Designing a minibinder for replication protein O

The target was replication protein O from Gammaproteobacteria.

Target sequence: MAFNRAKNNKRRTNGHFALLPYAVISSPNFRLMSGFAVKLLIQMMAQIRFRKGGETRNNGDLCVSWTLMKDQGWRSKDTLYRAREELLYYGFIEQTRQGMAMVKGKPYLYALTFLAIDECGGKLDVPETATPSGKCKEEKKRYKPPDKKNRQPSTPPTTIDR

Starting binder sequence: SSEEEMLEILKLIGKLMEKYKEEMSEEFYKNAVKQMVELLLPLMAKLDRKKAEELKEYLKKNPNATIEEIIKFMKKLLKEMMQ

Backbone model:
Amino acid sequence: MAFNRAKNNKRRTNGHFALLPYAVISSPNFRLMSGFAVKLLIQMMAQIRFRKGGETRNNGDLCVSWTLMKDQGWRSKDTLYRAREELLYYGFIEQTRQGMAMVKGKPYLYALTFLAIDECGGKLDVPETATPSGKCKEEKKRYKPPDKKNRQPSTPPTTIDR
Amino acid sequence: SSEEEMLEILKLIGKLMEKYKEEMSEEFYKNAVKQMVELLLPLMAKLDRKKAEELKEYLKKNPNATIEEIIKFMKKLLKEMMQ
């Protein structure tokens, strides 16, 4: 059934819904992103689910844990982690729930910043929003990841000195 | 390689647009297609400016090309770069 989205877009109120707005595409931050960050962004956009009226329903419940992503063409946890940090740095995603180490099924959750945060069944650390935060519009300098030789391991080094 | 990474990105974009076509209203899908096409030029330009100009000319000559046809043309450009 075709329905006039302008009248039913109360949370996004003005009929300006766009899954990938021009301001995002044209932003300087998007042009600076690495190919890995672009890949991850698109995979996160693919997690978005829609209601019949075209509204999103799960922006805020997006997950990029290694367990989930290892079968989606990612070869290392370090590469995935760097892509996630790049998306956070440029403001294309924002954390909506803090994960808990050593607790199964409690990963960090994220929202796309060019979409409003959805309620997500009450699982988020933040409330739903009426409008996108738009953090990706704040221009950033080129992301500089840590050098490979200075990259900290996932496990702290032994502190015993010899 | 950079070309192989872009081919993977294009495959993901293709799958994403299939999902949008199934889940969005026709009005929203048409808008999403326009937005995705506008993304494809900067993506190609990240890799190679001359190939991005070829894509720009293709889009001018083919204003009614589908997203699938545009992705196919981009894959052709990437394969040329890998020779």

All structures and binding outcomes described here were predicted by computation, and none came from an assay.

Design 1. The binder received Y20F and K46V. Y20, in helix 1, had rested against target L19 and F50, while K46, in helix 2, had hydrogen-bonded to the target backbone at F30, R31 and M33. The pair made predicted binding much weaker, and the starting binder remained the parent sequence. The variant could not be placed reliably on the target. Valine cannot replace lysine's side-chain hydrogen bonds, a plausible cause, although the lost tyrosine hydroxyl may also have mattered.

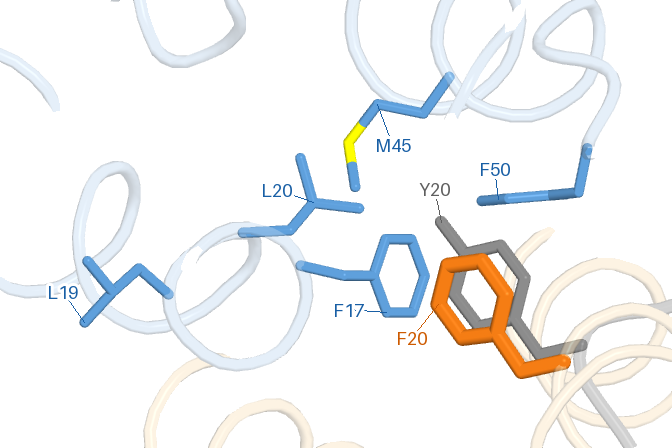
Y20F beside target L19 and F50, with the old side chain gray, the new one orange and target residues blue. Here and below, any dashes link polar atoms that lie close in one sampled model; the text goes by what most predictions agree on, which may be fewer bonds.

Design 2. F28M and N31M altered helix 2, where F28 had contacted target F17 and N31 had only grazed target F17 and A18. Edited this way, the binder was predicted to bind much more strongly, and it became the parent sequence. M28 reached target F17 and G54, M31 settled against F17, and binder E38 gained target I25. Flexible, nonpolar methionines probably fitted well around the aromatic ring, though their separate contributions were unknown.

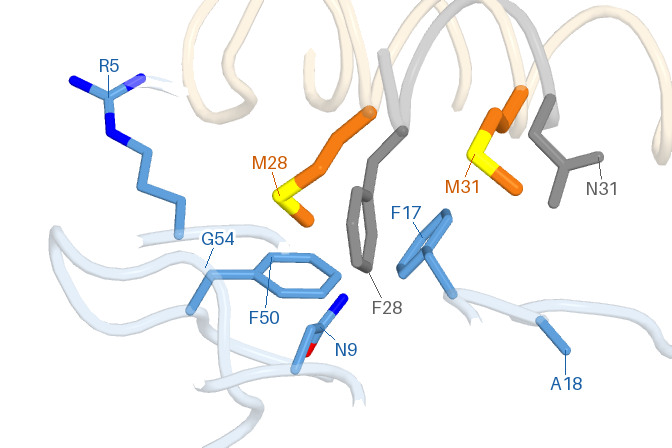
F28M and N31M near target F17, A18 and G54.

Design 3. L16Y in helix 1 was combined with Q35N in helix 2. L16 had touched target M45 and A46; Q35 had contacted target A18 and L20 and hydrogen-bonded to the backbone of F17, L19 and L20. Once both were in the sequence, predicted affinity was far lower, and neither was kept. The binder shifted, Y16 retained only A46, and N35 bonded to the A18 backbone instead. Binder I13 and M24 lost target I42 and F50, respectively. Either the bulkier ring or the shorter amide could have disturbed the fit.

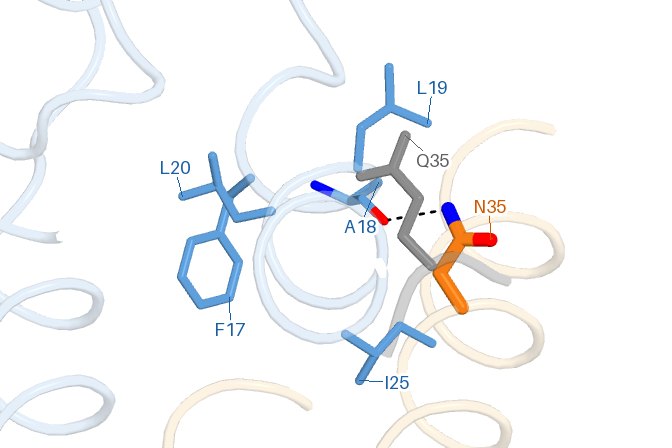
Q35N beside target F17, A18, L19 and L20.

Design 4. Here Q35N was paired with L12A. Binder L12, in helix 1, had lain against target K39 and Q43, and Q35 had bonded to the target backbone at F17, L19 and L20. Due to these substitutions, the modelled interaction was reinforced, giving a new parent sequence. N35 kept the L20 hydrogen bond, A12 and binder L16 both met target I42, and binder L39 gained target L20. A smaller residue at 12 may have let helix 1 sit closer, but neither substitution was tested alone.

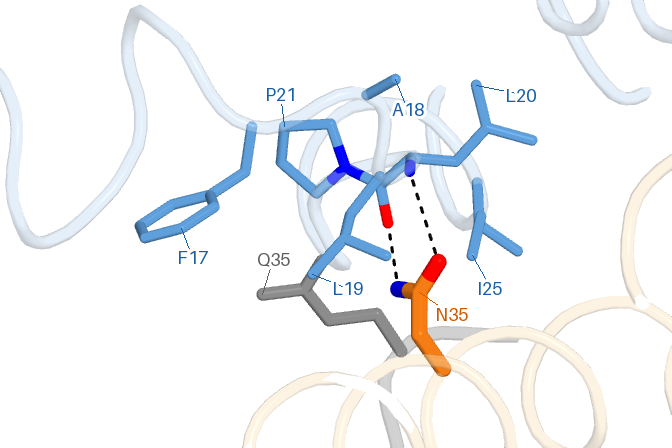
Q35N with target A18, L19, L20 and P21.

Design 5. E5K reversed a charge near the start of helix 1, where the glutamate had touched target F36. Set against the parent sequence, the variant was far inferior in predicted binding and was dropped. No dependable bound arrangement emerged. The target is rich in lysine and arginine, including K39 on this helix, so exchanging an acid for a base may have been electrostatically costly.

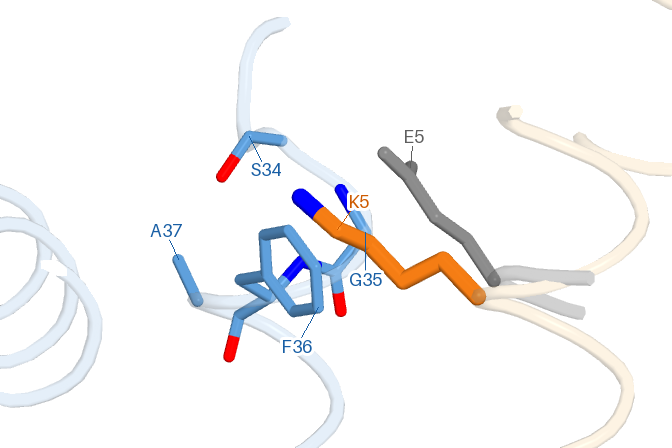
E5K, laid onto the parent sequence's pose, near target G35 and F36.

Design 6. L16Y was made alone, replacing a leucine that contacted target I42, M45 and A46. It made computed binding much weaker and was discarded. The binder moved, and Y16 touched M45 and A46 but not I42. New hydrogen bonds from binder K19 and Y20 to the target backbone did not compensate. Tyrosine was probably too large for this nonpolar site, which could also account for design 3.

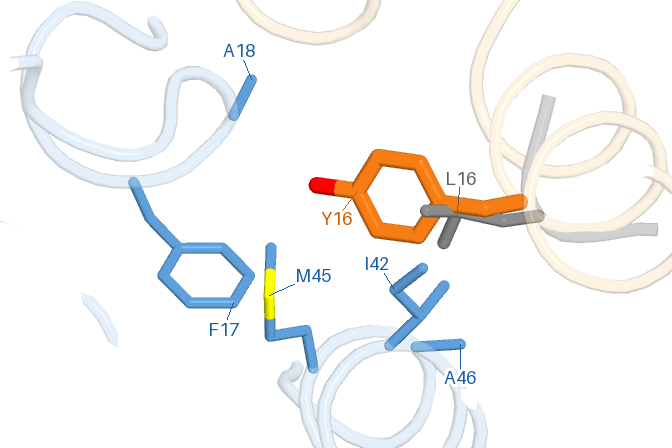
L16Y among target I42, M45 and A46.

Design 7. L16K and E38R introduced positive charges into both helices. L16 had sat against target I42, M45 and A46, whereas E38 had only brushed target Y22 and I25. With these substitutions, the binder was expected to bind far less strongly, so the parent sequence stayed. Its position on the target was uncertain. A charged lysine in a nonpolar site was a likely problem, though the arginine could have contributed.

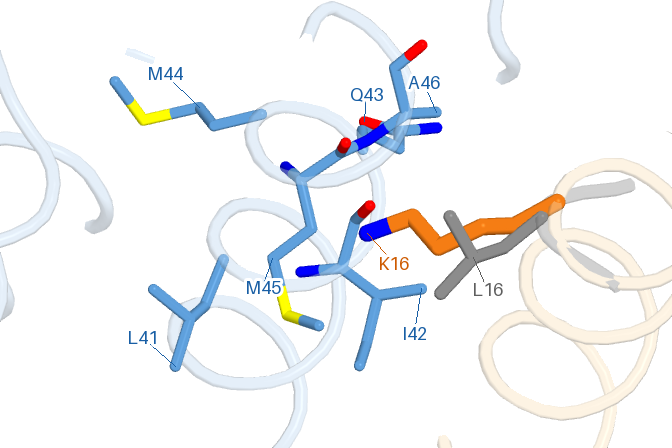
L16K, laid onto the parent sequence's pose, near target I42, M45 and A46.

Design 8. E23L replaced a helix 1 glutamate that had formed a salt bridge with target R49. Once it was in the sequence, modelled affinity was much lower, and it was not retained. L23 found target F17 and F50, but the binder shifted and the salt bridge between binder E8 and target K39 also broke. The new nonpolar contacts apparently could not make up for the lost charge pairs.

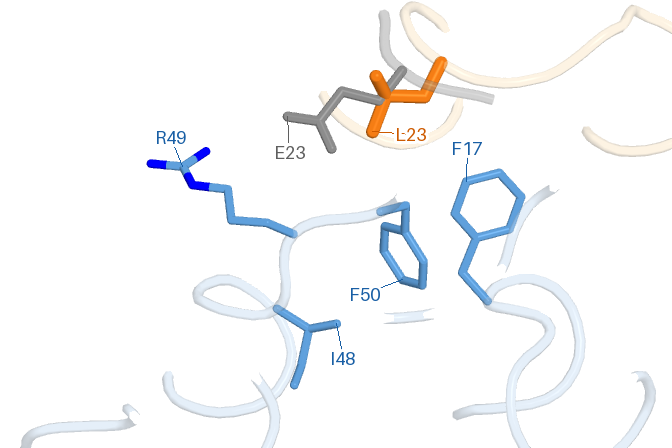
E23L near target F17, R49 and F50.

Design 9. I13Y and L16V changed neighboring turns of helix 1. I13 had touched target I42, and L16 had touched I42, M45 and A46. The predicted interaction was essentially undisturbed by the pair, and the parent sequence was kept. The binder repositioned so that both new residues met target L19, with V16 also holding A46. The larger residue may have offset the smaller one; in any case, leucine was not indispensable at 16.

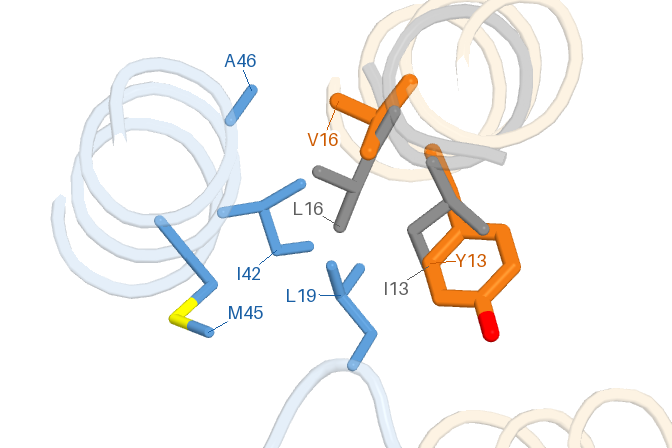
I13Y and L16V with target L19, I42, M45 and A46.

Design 10. E23L was combined with L39Q. Binder E23 had paired with target R49, and L39, in helix 2, had nestled against target L20, I25 and F30. Compared with the parent sequence, predicted binding was greatly inferior, and both substitutions were dropped. No trustworthy complex was obtained. A polar amide probably suited that hydrophobic patch poorly, but E23L had been damaging alone, so the cost of L39Q remained unknown.

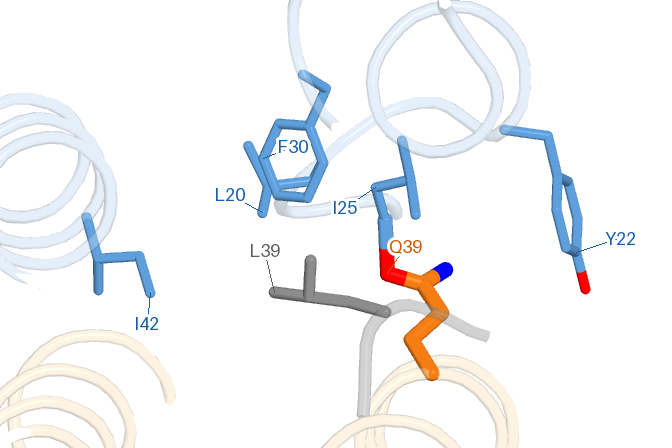
L39Q near target L20, I25 and F30.

Design 11. M24S altered the loop between the helices, and E38M altered helix 2. M24 had made marginal contact with target F50, as had E38 with target Y22 and I25. The substitutions made predicted binding little different and were not adopted. S24 skimmed target G15, H16 and F17, while M38 lay more fully against Y22 and I25. Either both positions were tolerant or their effects cancelled.

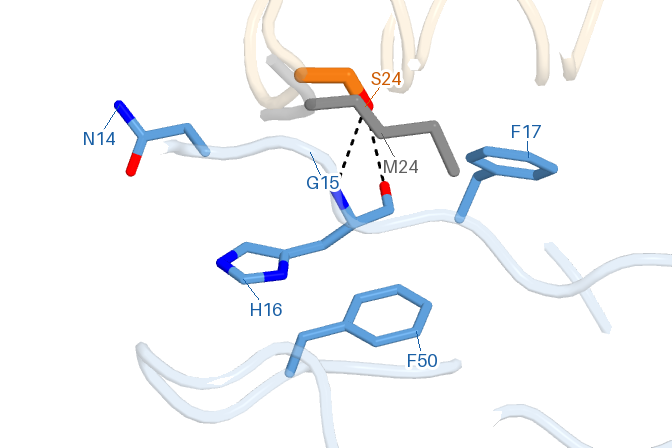
M24S near target G15, H16, F17 and F50.

Design 12. E5V put a small nonpolar residue in place of the binder glutamate touching target F36. So edited, the binder was predicted to bind less strongly, and the parent sequence stood. V5 contacted target G35 and F36, but binder N35 lost its hydrogen bond to target L20. Together with design 5, this suggested that the negative charge helped, with removal costing less than reversal.

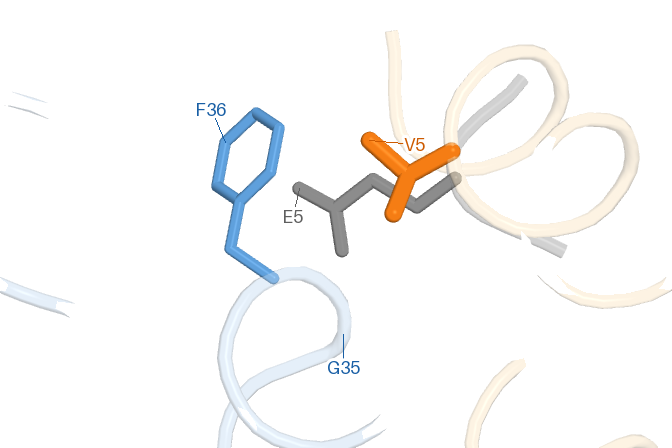
E5V beside target G35 and F36.

Design 13. A32V and N35T placed beta-branched residues in helix 2. A32 had no persistent target contact, while N35 had touched target L20 and bonded to its backbone. Once both were present, expected affinity was far lower, and they were discarded. The prediction gave no reliable binding mode. Threonine may have been too short for the hydrogen bond, and both new residues tend to favor helices less than alanine does.

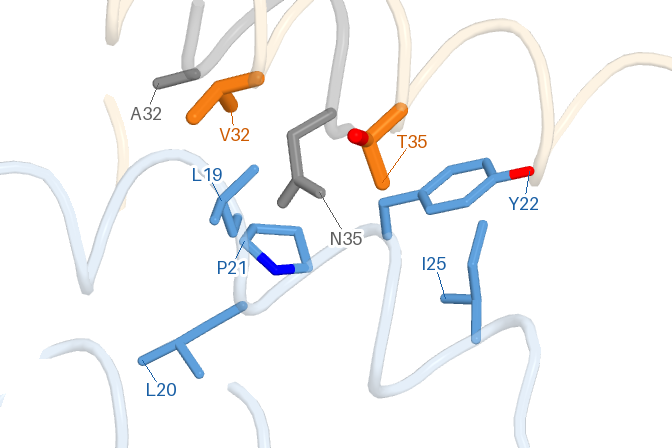
A32V and N35T near target L19, L20 and P21.

Design 14. P42V replaced a helix 2 proline that had only lightly touched target I25. Due to this substitution, the computed interaction was reinforced, and the variant became the parent sequence. V42 rested against target I25 and F30, binder L43 regained F30, and binder M31 engaged target H16 and F17. Valine probably filled the hydrophobic patch better, and restoring a backbone NH may have steadied the helix.

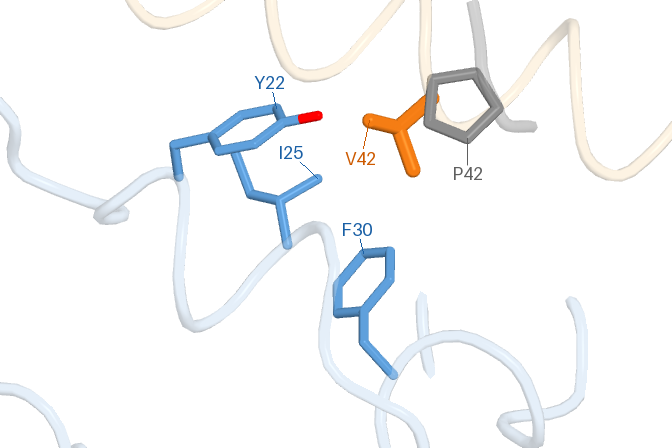
P42V with target Y22, I25 and F30.

Design 15. E8Y changed the helix 1 glutamate that had made a salt bridge with target K39. Set against the parent sequence, the variant showed inferior predicted binding and was dropped. Y8 only grazed target K39 and R75, and binder M31 and N35 lost target H16 and A18, respectively. The ring seemingly offered too little contact to replace the charge pair.

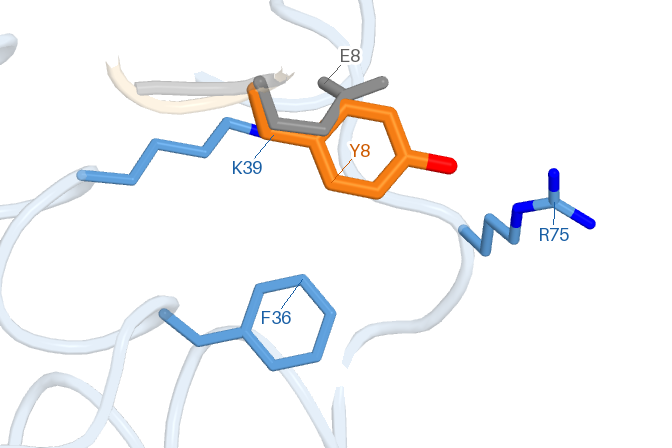
E8Y near target F36, K39 and R75.

Design 16. A12P and Y20F both lay in helix 1, where A12 had touched target I42 and Y20 had touched target L19 and F50. They made modelled binding much weaker and were not kept. P12 contacted I42 and Q43, and F20 preserved the tyrosine's contacts, but binder L16 lost target I42 and binder M31 lost target F17. Proline may have distorted the helix. However, Y20F was also present in design 1, so it could not be cleared.

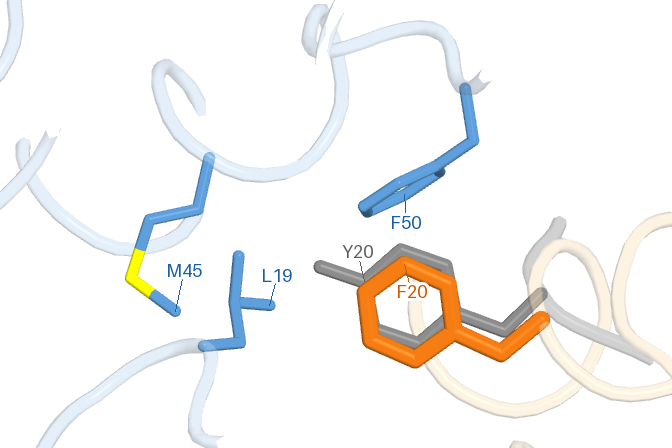
Y20F beside target L19, M45 and F50.

Design 17. M28H and M31K made helix 2 more polar. M28 had contacted target F17 and G54, and M31 had contacted target H16 and F17. With this pair, the binder was predicted to bind about as strongly, and the parent sequence was retained. Both new residues still touched F17. The histidine ring and lysine's aliphatic stem could presumably cover it, so methionine itself was not required.

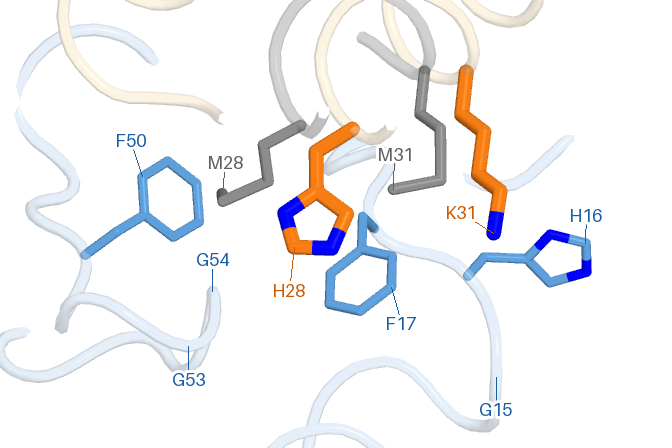
M28H and M31K near target H16, F17 and G54.

The best design overall was design 14, carrying L12A, F28M, N31M, Q35N and P42V. Its predicted binding was far better than that of the starting binder, and its interface was modelled with confidence.

Final binder sequence: SSEEEMLEILKAIGKLMEKYKEEMSEEMYKMAVKNMVELLLVLMAKLDRKKAEELKEYLKKNPNATIEEIIKFMKKLLKEMMQ

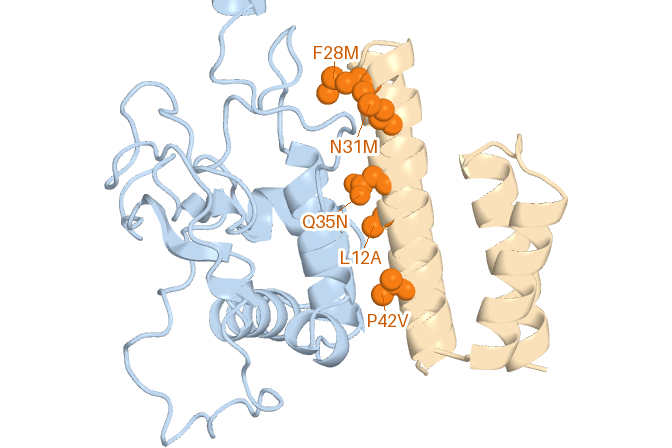
The final complex, with the target pale blue, the binder pale orange and side chains that differ from the start as orange spheres.

The predictions favored a largely nonpolar interface supported by acidic residues. In binder helix 1, I9, A12, I13 and L16 covered the target helix from G35 to A46, with Y20 against target L19 and F50. Alanine at 12, introduced alongside Q35N, and a modest aliphatic residue at 16 suited this surface. Glutamate was favored at 5 near target G35 and F36, at 8 opposite K39, and at 23, although its salt bridge to R49 was not evident in the final model.

In helix 2, the predictions favored side chains at 28 and 31 able to cover target F17, and hydrophobic residues at 39, 42 and 43 around target F30 and I25, with valine preferred over proline at 42. The best design also used N35 and K46 to hydrogen-bond to the target backbone, at L19 and L20 and at F30, R31 and M33, respectively. The clearest things to avoid were replacing the glutamates at 5, 8 or 23 and putting tyrosine at 16. Lysine at 16, proline at 12, phenylalanine at 20, valine at 32 or 46, threonine at 35, arginine at 38 and glutamine at 39 were also suspect, but were disfavored only in combinations.